The target was a bacterial protein of the DUF507 family, or possibly one domain of it: MRVPKGWISVLAKEIIKGLCEKKLVDLNKPEEEVVRSTDKLILDELMAEDIINKEVREMLSEYDTQIERGNLDYRRLFELTKRKLVRERDIIL

The starting binder was a 115-residue nanobody, numbered here sequentially along the chain: QVQLQESGGGLVQAGGSLRLSCAVSGINSSDAGIYWYRQAPGKQRELVAIILPLDVIDYADSAKGRFTISRDNTKNTVYLQMDNLKPEDTAVYYCNAKRNGVQYWGQGTQVTVSS

Predicted complex (target, then binder):
């Protein structure tokens, strides 16, 4: 996992405090509730990419031998596959 | 039973074009990795082009810019369009499918490019 989950909560608090201090937003809900919602949004976004990356690796793992023997670029194929999967599912990363 | 049947090979002059077909039965070609390989006399079999699920496509260096792989799902058929053919493209061309760890081969089709 790229970001420890405990740090997401810290990030959410710093983001909301920073926005409020700079008067870029006006909260119409308690700050703690907005922080919790922000925390969940950040986690959902991070997990969406991890899920997609895992699926791309699983799809390509069946063809590892052919990719290697054909001297094809696994990283390029990974990125191509990921792009197509993201478009097929209308996911925003 | 899975079967692959290549067609479209033949004799063509340098600079010409051929379209190879690989008719697939017994599996849905869109669920498989489909490959074109070729083998010239006295040489090892080499990958030419690959089409994976989601139509992820790549080519060996020898084929880039001249060959195009495609899939027609309504006919369960994979094509290899070969343009600007050269004498060094002369080989038996094989279709190969891989699905769930199992590989299937066609019998091959001869492509001969005269100078």
């Amino acid at each position: 996992m790229r970001v420890p989950k405990g740090w997401i909560s810290v990030l959410a608090k710093e983001i909301i405090k920073g926005l409020c201090e700079k008067k870029l937003v006006d909260l119409n809900k308690p700050e703690e509730e907005v922080v919790r919602s922000t925390d969940k949004l950040i986690l959902d976004e991070l997990m969406a990419e991890d899920i997609i990356n895992k699926e791309v690796r699983e799809m390509l793992s069946e063809y590892d031998t052919q990719i290697e023997r054909g001297n094809l670029d696994y990283r390029r194929l990974f990125e191509l596959t990921k792009r197509k999967l993201v478009r097929e599912r209308d996911i925003i990363l | 039973q899975v079967q692959l049947q290549e067609s479209g090979g033949g004799l063509v002059q340098a600079g010409g074009s051929l379209r190879l077909s690989c008719a697939v039965s017994g599996i849905n070609s869109s669920d498989a990795g489909i490959y074109w390989y070729r083998q010239a006399p006295g040489k090892q079999r080499e990958l030419v082009a690959i089409i994976l699920p989601l139509d992820v496509i790549d080519y060996a260096d020898s084929a880039k810019g001249r060959f195009t792989i495609s899939r027609d799902n309504t006919k369960n058929t994979v094509y290899l369009q070969m343009d600007n053919l050269k004498p060094e493209d002369t080989a038996v061309y094989y279709c190969n499918a891989k699905r769930n760890g199992v590989q299937y081969w066609g019998q091959g089709t001869q492509v001969t490019v005269s100078s």

The site was mostly helical. The nanobody's CDR1 and CDR3 loops met the target around Glu62, Tyr63 and Gln66. CDR2 reached across a largely hydrophobic surface that included target Leu72, Leu77, Leu80 and Leu85, with positively charged Arg76 and Lys84 alongside. All structures and outcomes here were computed, and none was measured in an assay. Each variant was made by mutating the working design, the best nanobody so far, and was compared with it.

The first variant carried N100P in CDR3, where Asn100 made a backbone hydrogen bond to target Glu62. It ranked far lower, and the model could not place it on the target with confidence. Proline has no backbone NH and restricts the shape of a loop, and either property may have disturbed this approach to Glu62.

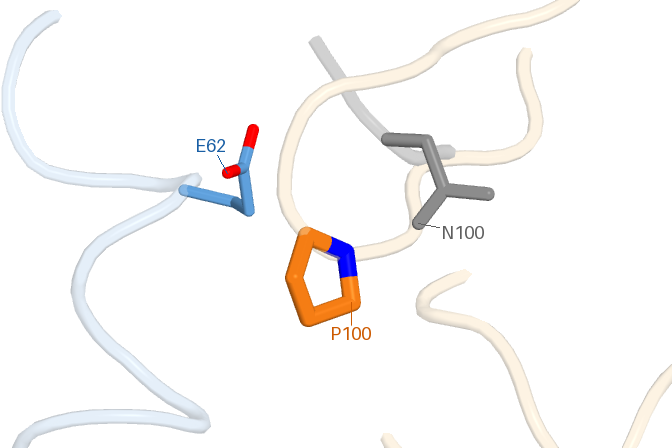
N100P beside target Glu62, with the old side chain in gray, the new one in orange and target residues in blue. Each close-up shows one of several predicted models, with close polar atoms joined by dashes; the description keeps to bonds found in a majority of the models.

L54F changed a CDR2 leucine that rested against target Met59, Lys84 and Leu85. This variant was inferior by the score and gave no reliable binding geometry. Phenylalanine kept the position hydrophobic, so its larger, rigid ring may have been the difficulty, though there were no contacts to check that against.

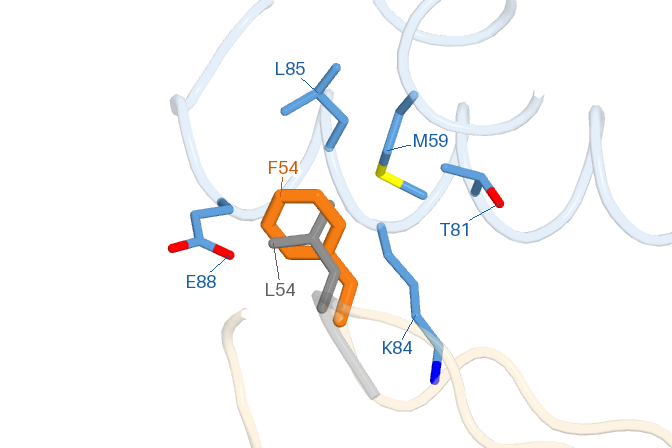
L54F with target Met59, Thr81, Lys84, Leu85 and Glu88.

Next, I34T was paired with K98H. Binder Ile34 had no consistent contact with the target, while Lys98 in CDR3 lay against target Glu62 and Tyr63 and hydrogen-bonded to Gln66 and the Glu62 backbone. The pair ranked higher and became the working design. His98 kept the packing but neither hydrogen bond, Thr34 stayed out of the interface, and binder Leu54 gained a backbone hydrogen bond to target Lys84. These contacts did not clearly explain the gain or assign it to either mutation.

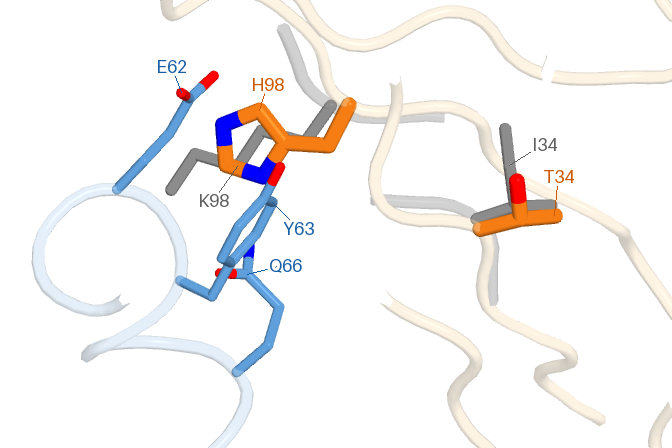
K98H and I34T with target Glu62, Tyr63 and Gln66.

I57T and G101R altered two residues that bound through their backbones, Ile57 to target Arg76 and Gly101 to target Glu62. The result was superior by the score, and both mutations were carried forward. Both backbone bonds survived. Elsewhere, binder Tyr35 gained a hydrogen bond to target Gln66, binder Val56 reached target Leu77, and binder Asp58 bonded to the backbone of target Asp73. An arginine near a glutamate was plausibly favorable, but the spread of new contacts suggested a broader settling of the interface.

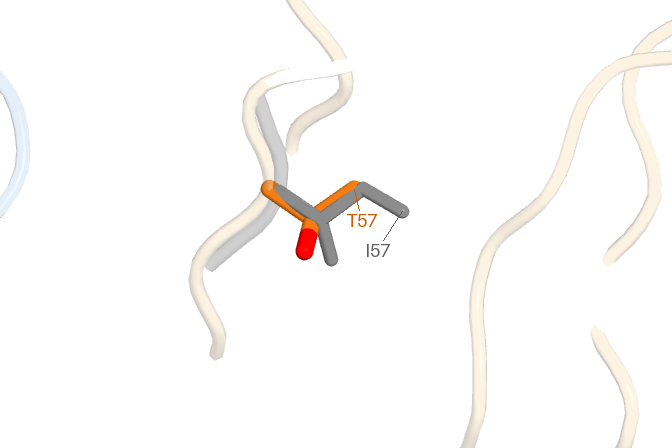
Close-up of I57T, with no target residue near enough to be drawn.

Y35I replaced the CDR1 tyrosine that touched target Tyr63 and Gln66 and hydrogen-bonded to the latter. On its own it ranked higher, and it joined the working design. Ile35 touched only Gln66, and binder Leu47 lost target Gly70. In CDR3, however, His98 now met target Gln66, while Arg101 lay against target Glu62 and hydrogen-bonded to Ser61. The smaller side chain may have let that loop sit closer, repaying the loss of a hydrogen bond.

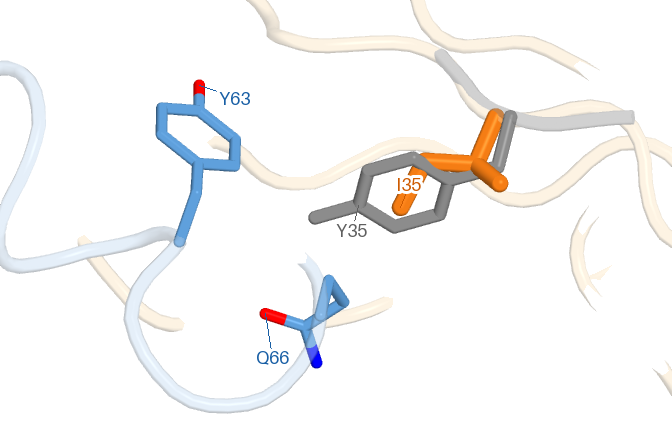
Y35I with target Tyr63 and Gln66.

I50V and D58Y came together in CDR2. Ile50 only grazed target Tyr63 and Leu72. Asp58 formed a salt bridge with target Arg76, bonded to the Asp73 backbone and touched Leu72 and Leu77. The variant fell far lower in the ranking. Val50 still grazed Leu72, and Tyr58 kept both leucine contacts and bonded to the backbones of target Asn71 and Asp73. But the salt bridge was gone, as was binder Thr57's bond to Arg76, and binder Pro53 and Val56 lost some packing. Losing hold of Arg76 was the likeliest cost.

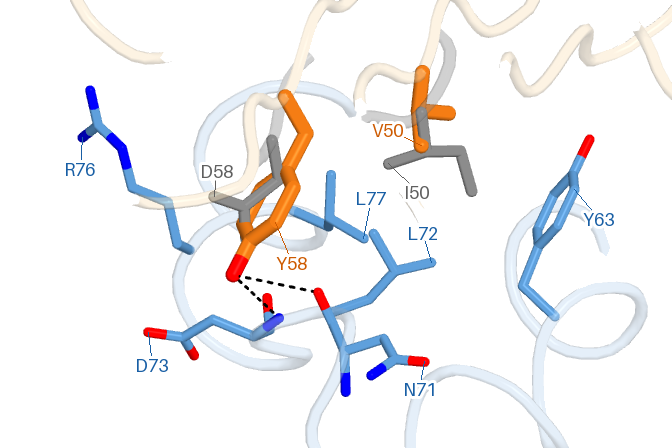
D58Y and I50V with target Tyr63, Asn71, Leu72, Asp73, Arg76 and Leu77.

Another variant combined L54D with V102S. Leu54 sat against target Lys84 and Leu85 and made its backbone bond to Lys84, whereas Val102 merely brushed target Glu62. By the score, the combination was inferior. Ser102 remained peripheral, and Asp54 kept the backbone bond but lost the packing, without forming a salt bridge to the lysine. Binder Asp55 and Val56 also lost contacts. This patch probably suited a nonpolar side chain better than a charge.

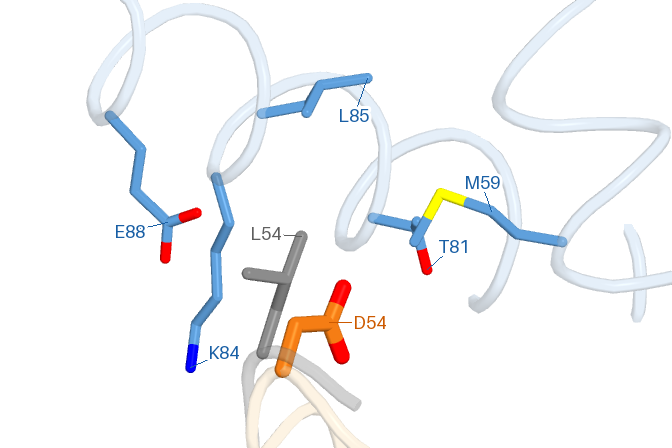
L54D with target Met59, Thr81, Lys84, Leu85 and Glu88.

D55S tested the neighboring aspartate, which made a backbone hydrogen bond to target Lys84. The ranking was about the same, so the working design stood. Ser55 made the same bond, suggesting that the negative charge had contributed little despite the lysine nearby.

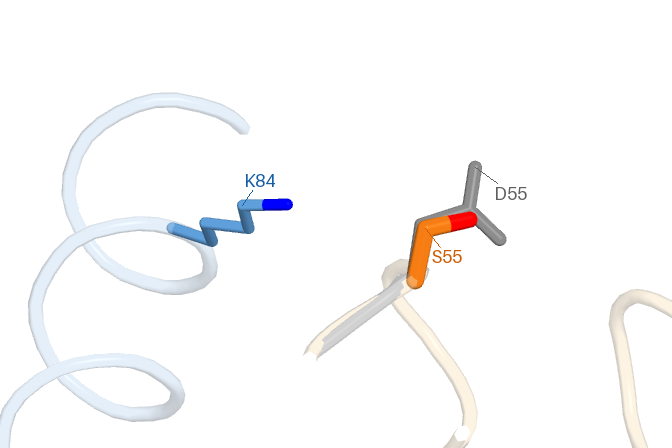
D55S with target Lys84.

H98K restored the original lysine in place of a histidine that touched target Glu62, Tyr63 and Gln66. The score barely moved, and histidine was retained. Lys98 lay against Glu62 and Tyr63 and added backbone-mediated hydrogen bonds to both, but binder Arg101 lost its Ser61 bond and its packing with Glu62. Those changes may have canceled out. The tie also cautioned against crediting histidine alone for the earlier gain with I34T.

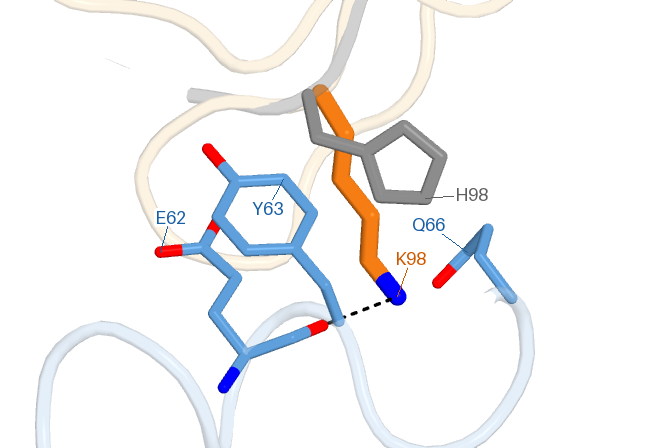
H98K with target Glu62, Tyr63 and Gln66.

A32Y and P53L changed two binder residues near target Tyr63, which Ala32 skimmed and Pro53 leaned on. This variant ranked level with the working design and was not adopted. Tyr32 made no more of the contact than alanine had. Leu53 turned to target Met59, while binder Ile50 closed in on Tyr63, so one nonpolar contact seemed to stand in for another.

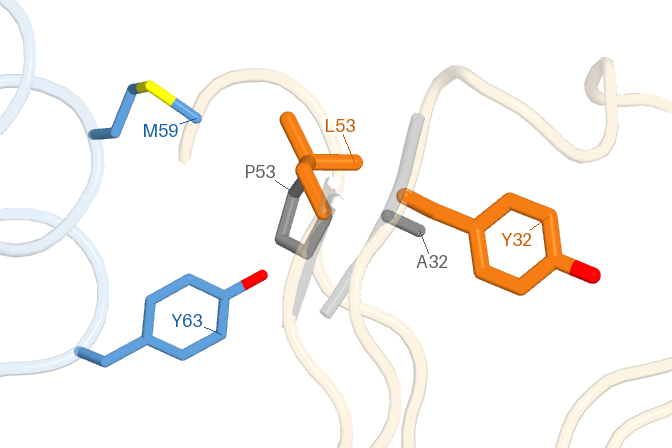
P53L and A32Y with target Met59 and Tyr63.

L54V shortened the leucine against target Lys84 and Leu85, and N100R replaced an asparagine now only lightly touching target Glu62. Together they were neither superior nor inferior by the score, and the working design stayed. Val54 kept the backbone bond to Lys84 and packed with target Met59 and Thr81, while Arg100 remained marginal. Binder Ile50 and Leu52 gained contacts as Asp55 and Val56 lost some. A smaller aliphatic residue was apparently acceptable at position 54.

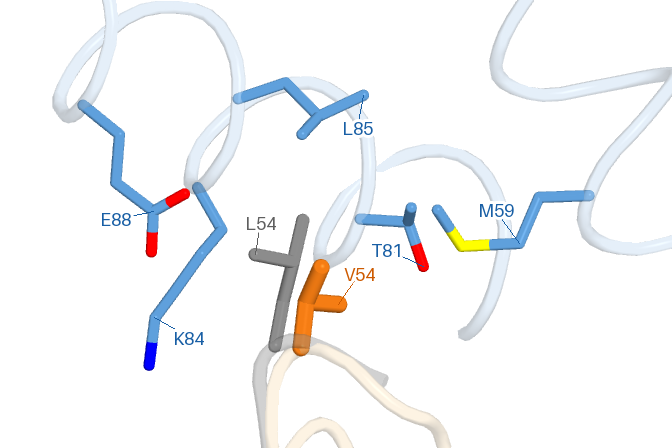
L54V with target Met59, Thr81, Lys84, Leu85 and Glu88.

H98T returned to the histidine lying against target Glu62, Tyr63 and Gln66. It left the ranking essentially unchanged and was set aside. Thr98 gave up Gln66 but still touched the other two, adding a backbone bond to Tyr63, and binder Leu47 regained target Gly70. With histidine, lysine and threonine all comparable, this position seemed to need neither a ring nor a positive charge.

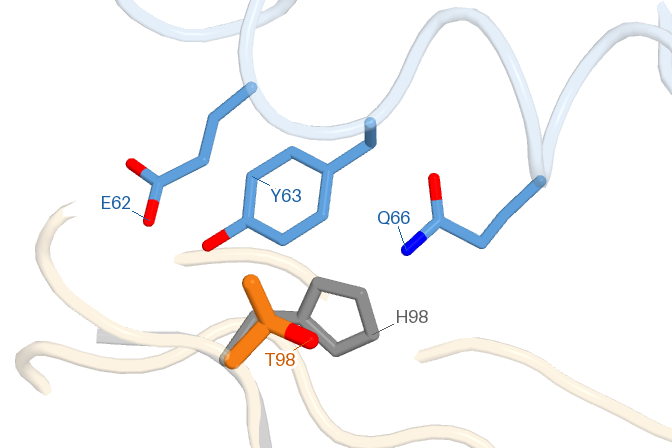
H98T with target Glu62, Tyr63 and Gln66.

D58K and V102K introduced lysines at the aspartate paired with target Arg76 and the valine at the fringe of target Glu62. The score rated this variant far inferior. Lys102 hardly engaged the target. Lys58 still touched target Leu72 and Leu77 but lost the salt bridge and the Asp73 bond, while binder Thr57 let go of Arg76 and binder Val56 of Leu77. Placing a positive charge beside the arginine was the probable cause.

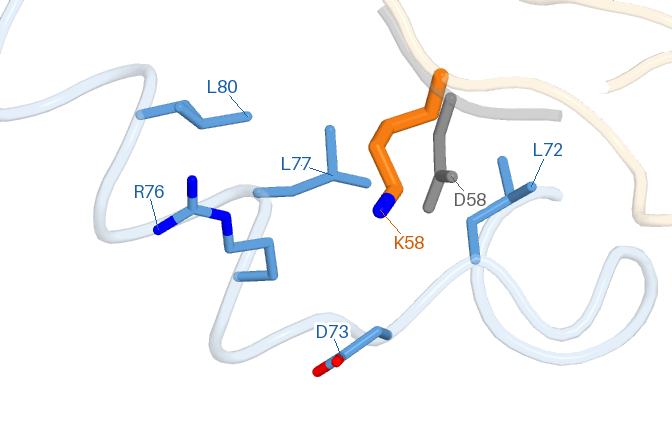
D58K with target Leu72, Asp73, Arg76, Leu77 and Leu80.

L54Y and D58N changed both the leucine beside target Lys84 and Leu85 and the aspartate that held target Arg76 and Asp73. The pair ranked far below the working design. Tyr54 actually spread further, reaching target Met59 and Glu88. Asn58 kept its leucine contacts but neither polar interaction, and binder Thr57 and Pro53 lost Arg76 and Tyr63, respectively. Asparagine is close to aspartate in shape, which pointed to the missing charge, though the aromatic at 54 may have shared the blame.

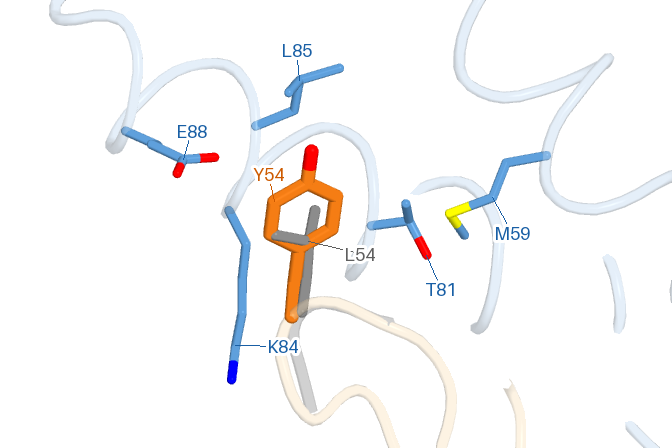
L54Y with target Met59, Thr81, Lys84, Leu85 and Glu88.

In L52A with D55K, the old leucine rested on target Tyr63 and the old aspartate bonded through its backbone to target Lys84. This variant was far inferior by the score. Ala52 made no lasting contact, although binder Ile50 moved onto Tyr63, and Lys55 kept the backbone bond. Lost hydrophobic packing could explain the drop, as could repulsion between the two lysines, and the pairing did not separate them.

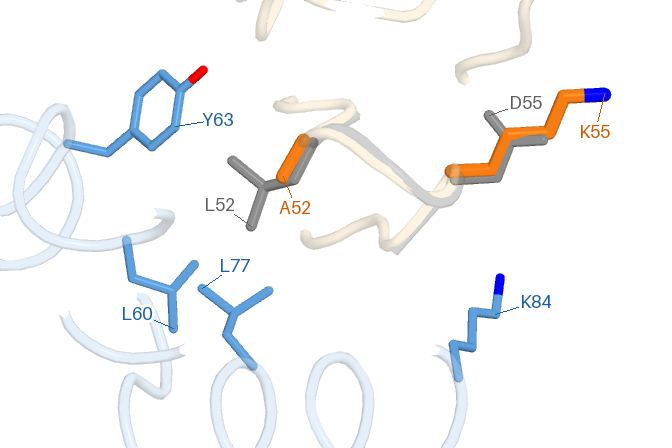
L52A and D55K with target Leu60, Tyr63, Leu77 and Lys84.

V56H was combined with D58N. Val56 nestled among target Leu77, Leu80, Thr81 and Lys84, close to Asp58 and its salt bridge with target Arg76. The variant ranked much lower, with a placement too uncertain to read contacts from. A larger, polar histidine may have fitted the valine's niche poorly, but removal of the Asp58 charge might have been enough by itself.

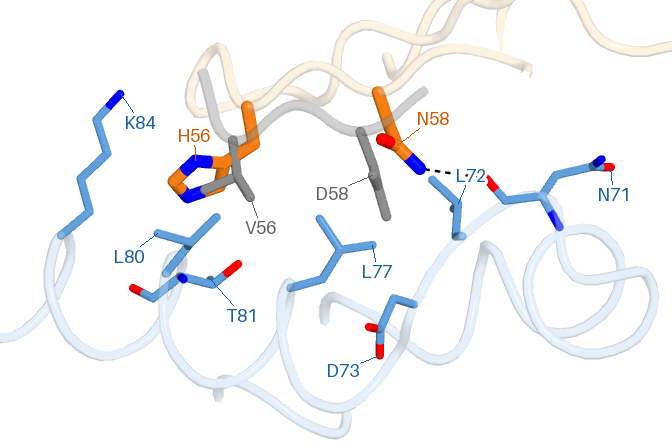
V56H and D58N with target Asn71, Leu72, Asp73, Leu77, Leu80, Thr81 and Lys84.

G33F and I50G added bulk at one position and removed it at another. Gly33 made a backbone hydrogen bond to target Tyr63, and Ile50 lightly touched target Tyr63 and Leu72. The score placed this variant far lower. Phe33 lay against Tyr63 and Gln66 without the backbone bond, and Gly50 had no stable contact. Binder Leu47 and Leu52 gained packing, but Arg101 lost target Ser61. The ring may have prevented a close approach, or the glycine may have loosened CDR2.

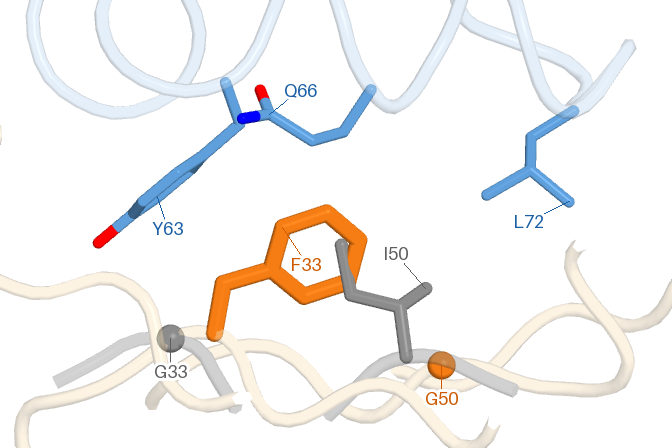
G33F and I50G with target Tyr63, Gln66 and Leu72.

The best design overall carried I34T, Y35I, I57T, K98H and G101R. It ranked far higher than the start, and its predicted interface was moderately confident: QVQLQESGGGLVQAGGSLRLSCAVSGINSSDAGTIWYRQAPGKQRELVAIILPLDVTDYADSAKGRFTISRDNTKNTVYLQMDNLKPEDTAVYYCNAHRNRVQYWGQGTQVTVSS

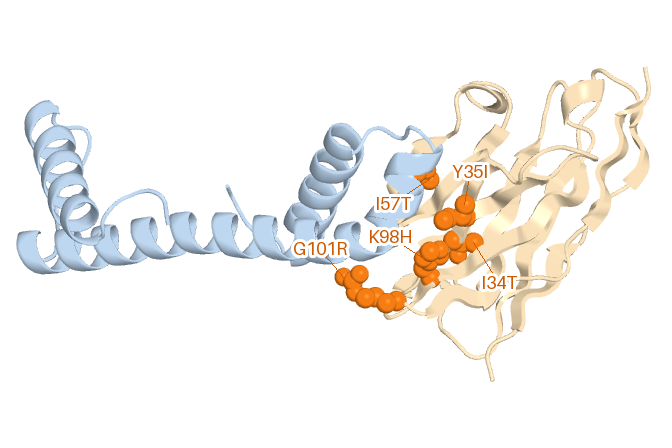
The final complex, with the target in pale blue, the binder in pale orange and side chains that differ from the start as orange spheres.

For this target, the predictions favored an aspartate at binder position 58, facing target Arg76 and supported by the backbone of residue 57. Every variant that replaced it ranked far lower, although each also carried a second mutation. Nearby, they favored compact aliphatic side chains: valine at 56 against target Leu77, Leu80 and Thr81, and leucine or valine at 54 beside target Lys84. Variants with an aromatic residue or aspartate at 54 ranked lower, while 55 accepted serine as readily as aspartate.

Around target Tyr63 and Gln66, the predictions favored keeping binder Gly33, Ile50 and Leu52, though these were only changed in pairs, and they preferred isoleucine to tyrosine at 35. CDR3 held target Glu62 through backbone bonds, with binder Arg101 also reaching target Ser61. Position 98 tolerated varied side chains, but proline at 100 was best avoided. Extra contacts from a large ring were no guarantee of a better rank, and the predictions favored preserving the Arg76 salt bridge, snug nonpolar packing and the backbone hydrogen bonds.